Engineer: How does a minibinder hold on to a site where hydrophobic strands lie among acidic and basic side chains? It has to cover the greasy surface without burying a charge unpaired. The target is a VOC family protein from Rhodobacterales.

Target sequence: MTQDTATNRHGDIVWSELHLRDMEAQKAFYSAVAGWTFDSKPLADGSGDYVVAMQDGRPIAGFLDMGTMPHLDGVPTHWLTYIGVEDVDKSVAAVVASGGTLHRPVFDIPDVGRVAVITDAGGAKLALMTQAS

Starting binder: SPINFWALIAALAGIFERLYEAVDKLIKKEGIKDEEEIEELYDEAKEEFKKIAKKQVKEWRKQ

Co-folded model of the target and the binder:
């Protein structure tokens, strides 16, 4: 499926991000297992680079080093899924009604979209987003 | 739509969390209890996030 704005449907998984420790070991693992290569882009807050796993020139997933986030000390390596939704505010209301939690306000990224990071009723952390049209 | 826009969103979500966590820590360290003062601190973080987000969108679109 090629990426364009007309192909993402409400409820699709649209991105994944590995929250990791030891960036070079994890790059080596996924290179060996899946053939991924890696690109980096600087973060505008000066905190370092965002690492993107690539396959055949296509972005596949993000790699985030939890060592730069001390509040996550002790959190094991995990994947965080992004699910695209038509209206993140409506979905967040459903999250709360269904036993999930919104820990931070829903936020806007100008010209890009609107995002909520949540914990589901079973304790899994994920993100919901609505893409700007 | 550029494929890199998902990476942009995820990168900015991380920055958003870092800014809000810094406010959490300041409130705890200083023992701030006044609800209006707390709201102002989170509003400042939100405004700083908007500045960073605009810069990151601009820089990543150059490529």
């Amino acid at each position: 499926m090629t990426q364009d704005t007309a192909t993402n449907r409400h409820g699709d998984i649209v991105w994944s991000e590995l929250h990791l420790r030891d960036m070079e070991a994890q790059k080596a693992f996924y290179s060996a297992v899946a053939g991924w290569t890696f690109d980096s882009k600087p973060l505008a807050d000066g905190s370092g680079d965002y690492v993107v796993a690539m396959q055949d020139g296509r972005p596949i997933a993000g790699f985030l080093d939890m060592g730069t986030m001390p509040h996550l000390d002790g959190v094991p390596t995990h994947w965080l899924t992004y699910i695209g939704v038509e209206d993140v505010d409506k979905s967040v209301a459903a999250v709360v009604a269904s036993g999930g939690t919104l820990h931070r306000p829903v936020f806007d990224i100008p010209d890009v979209g609107r995002v909520a990071v949540i914990t589901d009723a079973g304790g899994a952390k994920l993100a919901l987003m609505t893409q700007a049209s | 739509s550029p494929i890199n826009f998902w990476a942009l969103i995820a990168a900015l979500a991380g920055i958003f969390e870092r800014l809000y966590e810094a406010v959490d820590k300041l409130i705890k360290k200083e023992g701030i209890k006044d609800e209006e003062e707390i709201e102002e601190l989170y509003d400042e973080a939100k405004e700083e996030f908007k500045k960073i987000a605009k810069k990151q969108v601009k820089e990543w679109r150059k490529q």

Analyst: The binder meets that surface with two helices. Every structure and binding effect here is computed, and nothing is measured. Each candidate mutates the baseline, meaning the best binder so far.

Engineer: Take E17Q, I52D and W60Y. Binder E17 forms a salt bridge with target R104, I52 touches target A44 and D45, and W60 lies against target K41 and Y50.

Analyst: This candidate is expected to be a weaker binder. Q17 only grazes target R104, Y60 has no steady contact, and D52 sits against target D45. Lost tryptophan packing and neighbouring negative charges are both plausible costs.

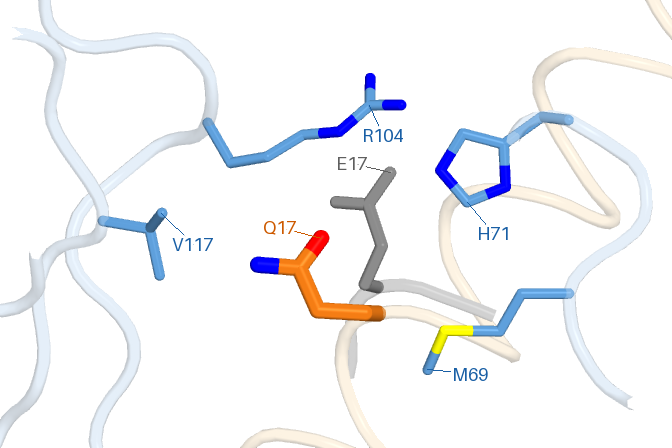
E17Q is shown with the old side chain gray, the new one orange, and target M69, H71, R104 and V117 blue. Throughout, dashed lines are the polar contacts of just the one model drawn; the discussion ignores those that don't recur across predictions.

Engineer: What about A11F, F16R and Y20R? A11 touches target Y50, F16 meets target R104 and F107, and Y20 meets target R104 and P105.

Analyst: A weaker binder is expected. The pose shifts, and although F11 adds target L43 and L64, binder I15 loses its packing. R20 lies near target R104, so repulsion probably contributes.

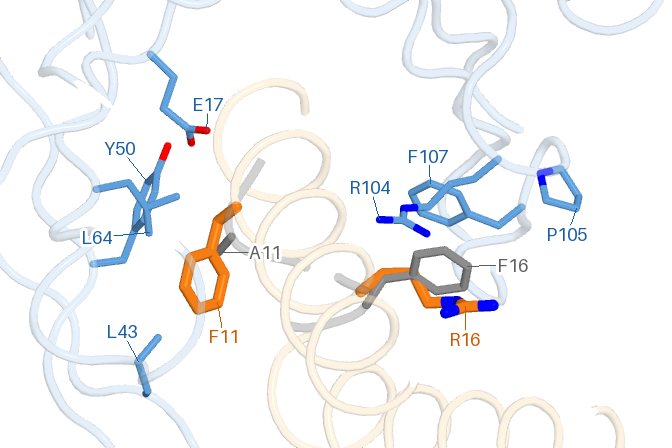
A11F and F16R appear with target L43, Y50, L64, R104 and F107.

Engineer: And I3V, L12Q, E17G and D24S? I3 touches target P59, L12 touches target I109, and both acids pair with target R104.

Analyst: The expectation is a weaker binder. Q12 still reaches target I109, but V3 and S24 lack steady contacts, and neither salt bridge survives. Losing both pairings may matter, and glycine may loosen the helix.

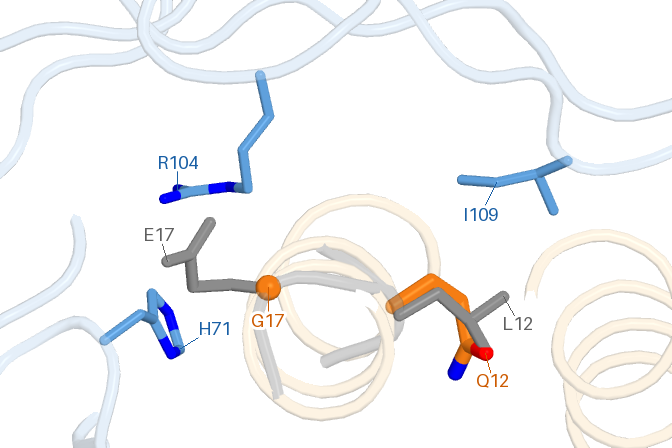
E17G and L12Q are drawn with target H71, R104 and I109.

Engineer: Consider I3T, A10K and F16M. I3 meets target P59, A10 rests on target Y82, and F16 covers target R104 and F107.

Analyst: That is expected to be a far weaker binder. No reliable pose emerges, so contacts cannot explain it. Burying lysine against an aromatic surface is one possible cause.

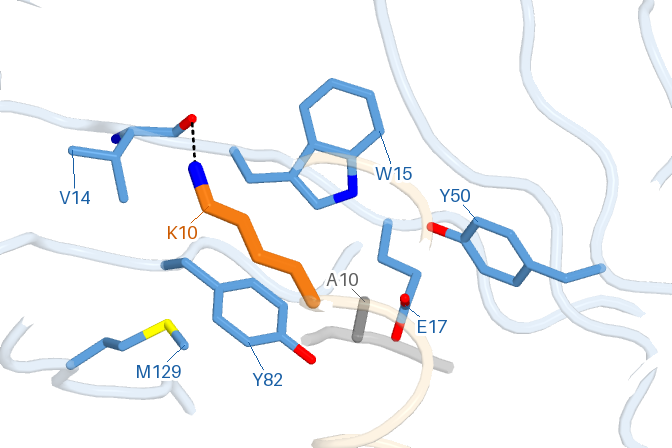
A10K is shown with target W15, Y50, Y82 and M129.

Engineer: How do S1P, I9K, F16Y and K55R fare? S1 grazes target Q3, I9 nestles among target I109, V112 and M129, F16 meets target R104 and F107, and K55 touches target A44.

Analyst: They are expected to make a weaker binder. Yet K9, Y16 and R55 gain hydrogen bonds to the target backbone at T130, P105 and A44, respectively. These may not repay the cost of stripping water from a lysine in a hydrophobic patch.

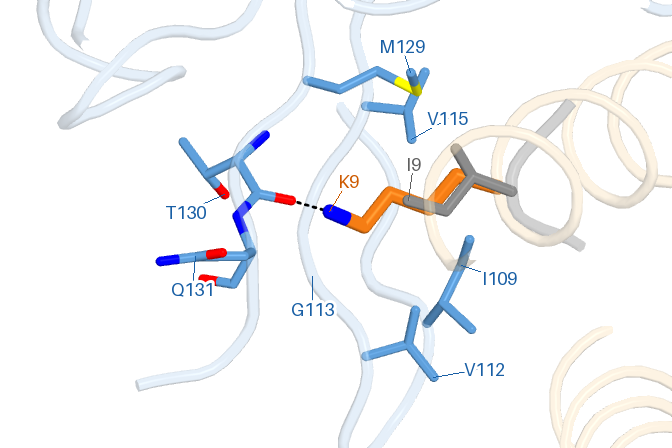
I9K appears with target I109, V112, V115, M129 and T130.

Engineer: Next are F5N, L8I and Q56F. F5 touches target V112 and Q131, and L8 brushes that valine. Q56 lies on target L43 and A44, hydrogen bonding to the latter's backbone.

Analyst: This one is expected to be a weaker binder. All the new residues make contact, but F56 cannot supply glutamine's hydrogen bond, and binder W60 loses its bond to the target P42 backbone. That edge of the interface may loosen.

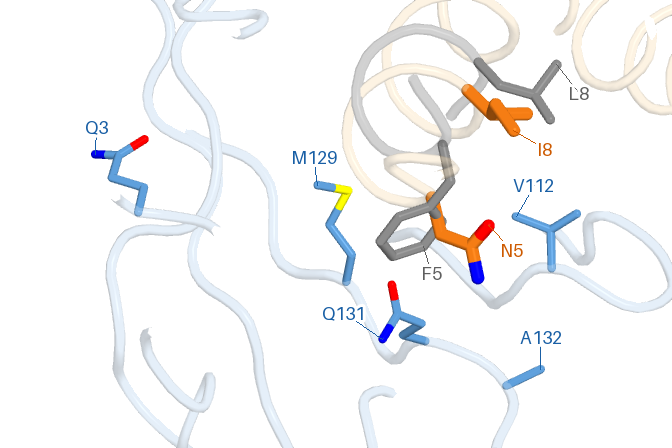
F5N and L8I are shown with target V112, M129 and Q131.

Engineer: What of I3V, I9V and E21D? I3 touches target P59, I9 meets target I109, V112 and M129, and E21 hydrogen bonds to target H71.

Analyst: Predicted binding is about the same, so the baseline stays. V3 loses its contact, V9 keeps target I109 and M129, and D21 keeps the hydrogen bond. Shorter side chains seem adequate at binder positions 9 and 21.

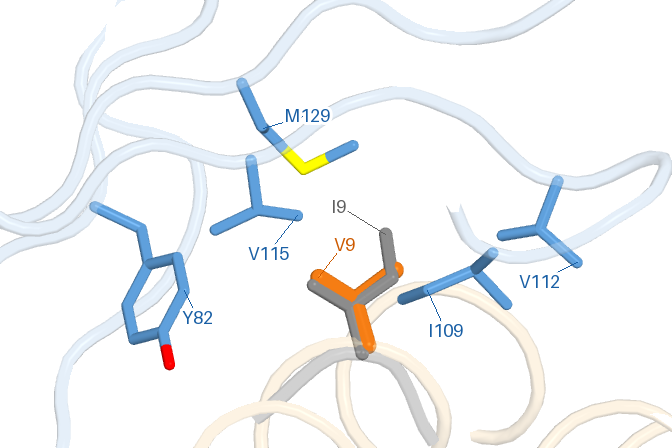
I9V is drawn with target I109, V112, V115 and M129.

Engineer: Take W6Y, F16L, D24Y and Q56I. W6 covers target V14, W15 and M129, F16 and D24 both engage target R104, and Q56 bonds to target A44's backbone.

Analyst: A far weaker binder is expected. Y6 gains hydrogen bonds to target N8 and Q131, but L16 and Y24 leave target R104, I56 lacks the backbone bond, and binder R18 loses its salt bridge to target D45. These scattered losses probably add up.

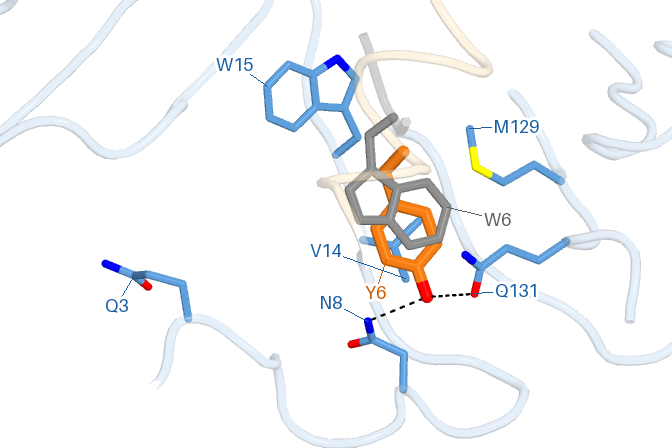
W6Y appears with target N8, V14, W15, M129 and Q131.

Engineer: And L12N, A13K and E17M? L12 touches target I109, A13 brushes target Y82 and F107, and binder E17 pairs with target R104.

Analyst: The candidate is expected to be a comparable binder and is not kept. N12 and M17 retain packing, while K13 forms a salt bridge with the target's own E17 and a hydrogen bond with target H19. Lysine may be tolerated here because it finds partners.

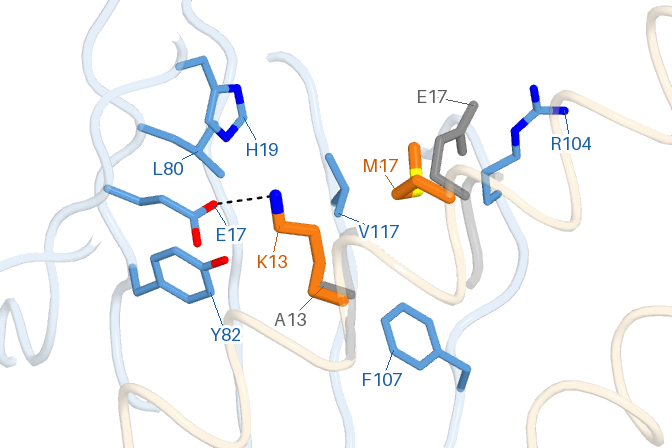
A13K and E17M are shown with target E17, H19, R104, F107 and V117.

Engineer: How about A10Y, E17Y and Y20H? A10 rests on target Y82, binder E17 pairs with target R104, and Y20 touches target R104 and P105.

Analyst: Little change in binding is expected, and the baseline holds. The pose shifts, with Y10 adding target W15, M129 and Q131, and Y17 reaching a patch around target L80 and V117. Binder F5 loses its contacts, so gains and losses may cancel.

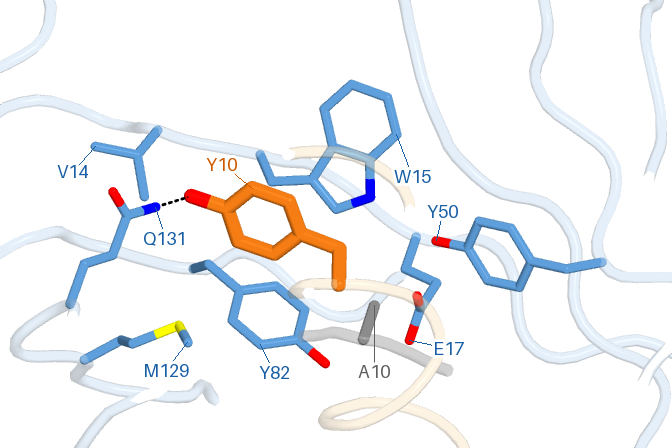
A10Y is drawn with target W15, Y82, M129 and Q131.

Engineer: Consider S1T and I15W. S1 grazes target Q3, and I15 lies against target L43 and D45.

Analyst: The pair is expected to yield a weaker binder. The tryptophan keeps isoleucine's partners, but binder I52 leaves target A44 and binder F16 leaves target R104. The larger ring may disturb nearby packing.

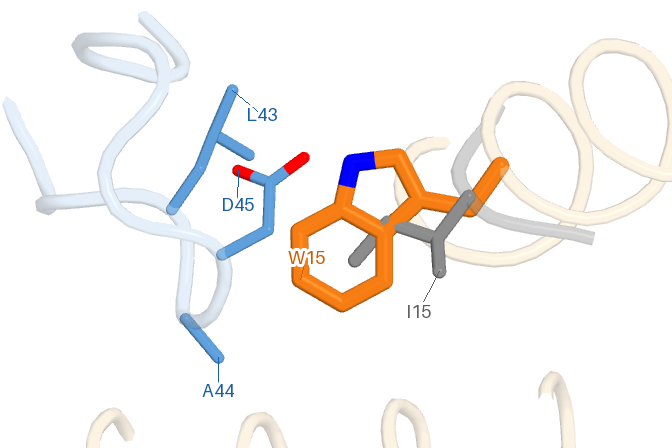
I15W appears with target L43, A44 and D45.

Engineer: What happens with W6Y, K55L, Q56W and W60L? W6 covers target V14, W15 and M129. K55 touches target A44, while Q56 and W60 bond to the target backbone at A44 and P42.

Analyst: It is expected to be a weaker binder. Y6 keeps the packing and bonds to target N8, but L55 loses contact, L60 only skims target K41, and both backbone bonds disappear. The second helix probably loses some grip.

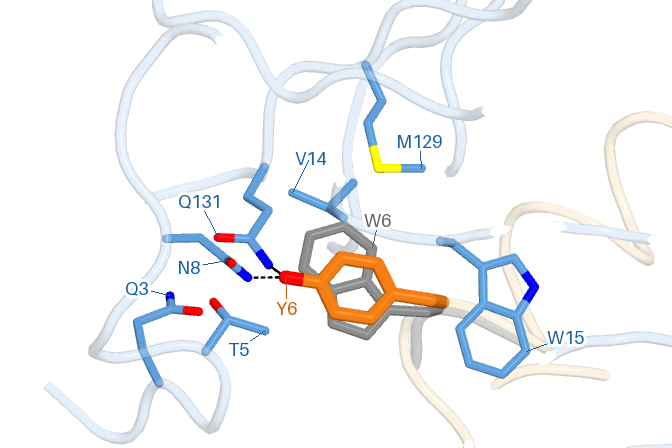
W6Y is shown with target N8, V14, W15 and M129.

Engineer: Next are F5I and K50Q. F5 touches target V112 and Q131, while K50 has no steady target contact.

Analyst: This candidate is expected to be a stronger binder and becomes the baseline. I5 keeps target V112, and Q50 touches target P110 and hydrogen bonds to target D108's backbone. That new attachment may help, though neither mutation is tested alone.

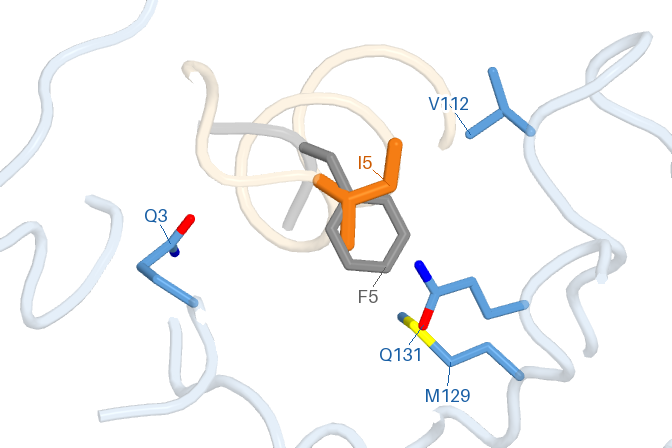
F5I is drawn with target Q3, V112, M129 and Q131.

Engineer: And A7S, F16Y and R18L? In this baseline A7 touches target W15, F16 meets target R104 and F107, and R18 bonds to target T68 and touches target M69.

Analyst: An equally strong binder is expected, roughly, so these are not carried forward. S7 and Y16 retain their packing, and Y16 bonds to target P105's backbone. L18 settles among target L64, M66, M69 and L72, perhaps trading polar contacts evenly for hydrophobic ones.

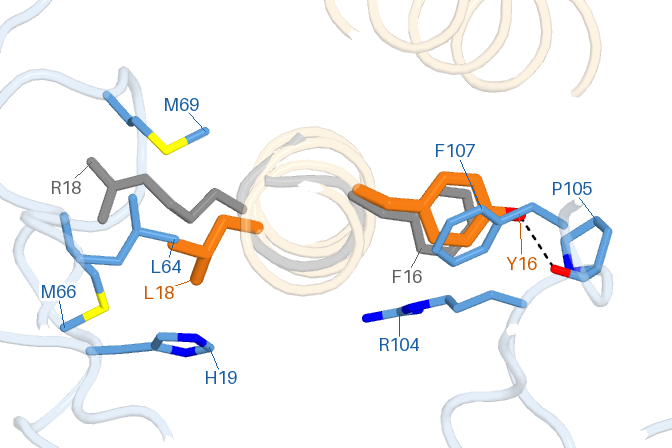
R18L and F16Y appear with target L64, M69, R104, P105 and F107, with the old binder laid onto the new pose.

Engineer: What about F16V, Y20L and K55L? The binder's rings span target R104, P105 and F107, and K55 touches target A44.

Analyst: Together they are expected to give a weaker binder. L55 keeps its contact, but V16 loses target R104 and L20 loses target P105. Smaller aliphatic side chains may cover this surface less well than flat rings.

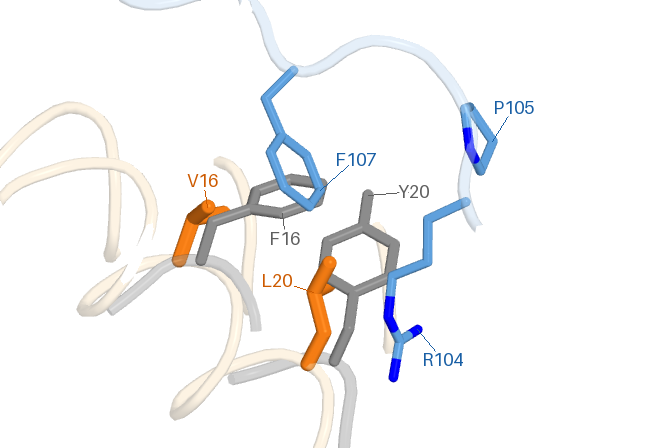
F16V and Y20L are shown with target R104, P105 and F107.

Engineer: Take W6P, I9V and E21D. W6 now covers target V14, W15, M129 and Q131, I9 meets target I109, V112 and M129, and E21 touches target H71 and pairs with target R104.

Analyst: A stronger binder is expected, and it becomes the baseline. P6 keeps target V14 and W15, V9 swaps target V112 for V115, and D21 adds a hydrogen bond to target H71. Proline may suit a position near the helix's start. I9V and E21D also appear in an earlier neutral candidate, which hints at W6P, but the backgrounds differ.

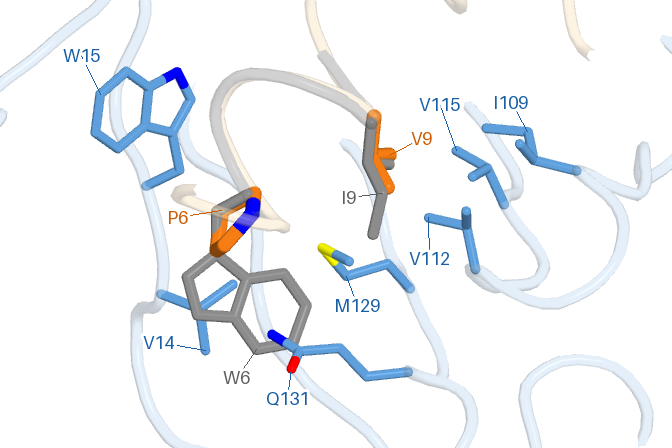
W6P and I9V are drawn with target V14, W15, I109, V115 and M129.

Engineer: How do P2N, L12T, K25E and E35P fare? L12 touches target I109, K25 grazes target P70, and P2 and E35 have no steady target contact.

Analyst: The result is expected to be a stronger binder, and all are kept. N2 reaches target Q3, T12 retains target I109, E25 meets target H71, and P35 has no steady partner. Binder E17 loses its salt bridge to target R104. The added peripheral contacts may help, but they single out no mutation.

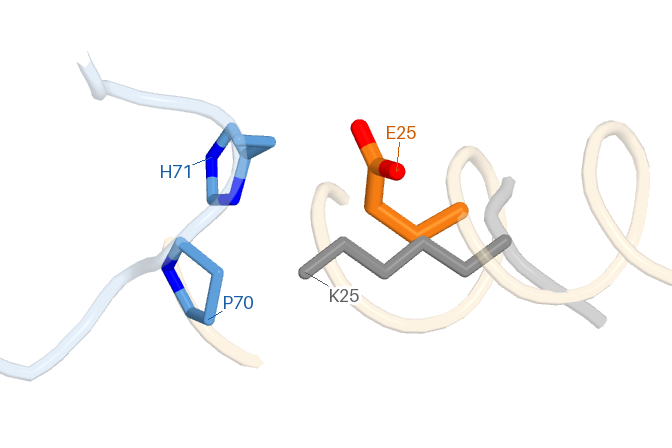
K25E appears with target P70 and H71.

Engineer: Which design is best overall?

Analyst: That last candidate, which is expected to be a far stronger binder than the start. It carries P2N, F5I, W6P, I9V, L12T, E21D, K25E, E35P and K50Q.

Final binder: SNINIPALVAATAGIFERLYDAVDELIKKEGIKDPEEIEELYDEAKEEFQKIAKKQVKEWRKQ

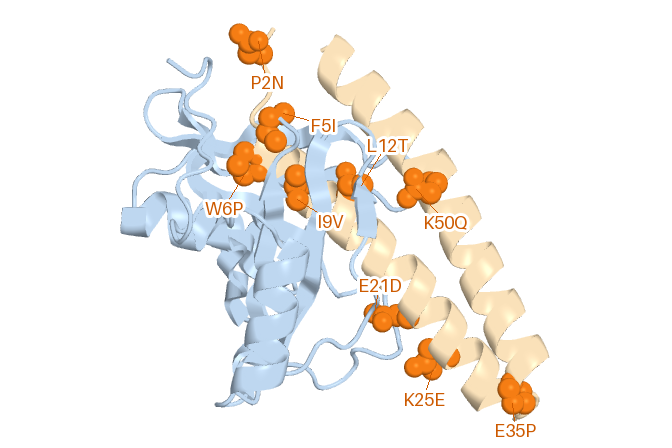
The final complex shows the target in pale blue and the binder in pale orange, with side chains changed from the start as orange spheres.

Engineer: What does this target want from a binder?

Analyst: The mutations come in groups, so preferences are inferences. The predictions favor compact nonpolar residues early in the first helix: I5, P6 against target V14 and W15, and V9 against target I109 and M129. Further along, they favor binder I15 on target L43, aromatic rings at binder 16 and 20 over target R104, P105 and F107, and acids at binder 21 and 24 paired with target R104. The salt bridge from binder 17 appears dispensable.

On the second helix, they favor Q50 and Q56, whose amides bond to the target backbone, and W60 against target K41 and Y50. They argue against lysine at binder 9 or 10, tryptophan at 15, and hydrophobic replacements at 56. They also disfavor setting like charges together, as with binder R20 beside target R104 or binder D52 beside target D45.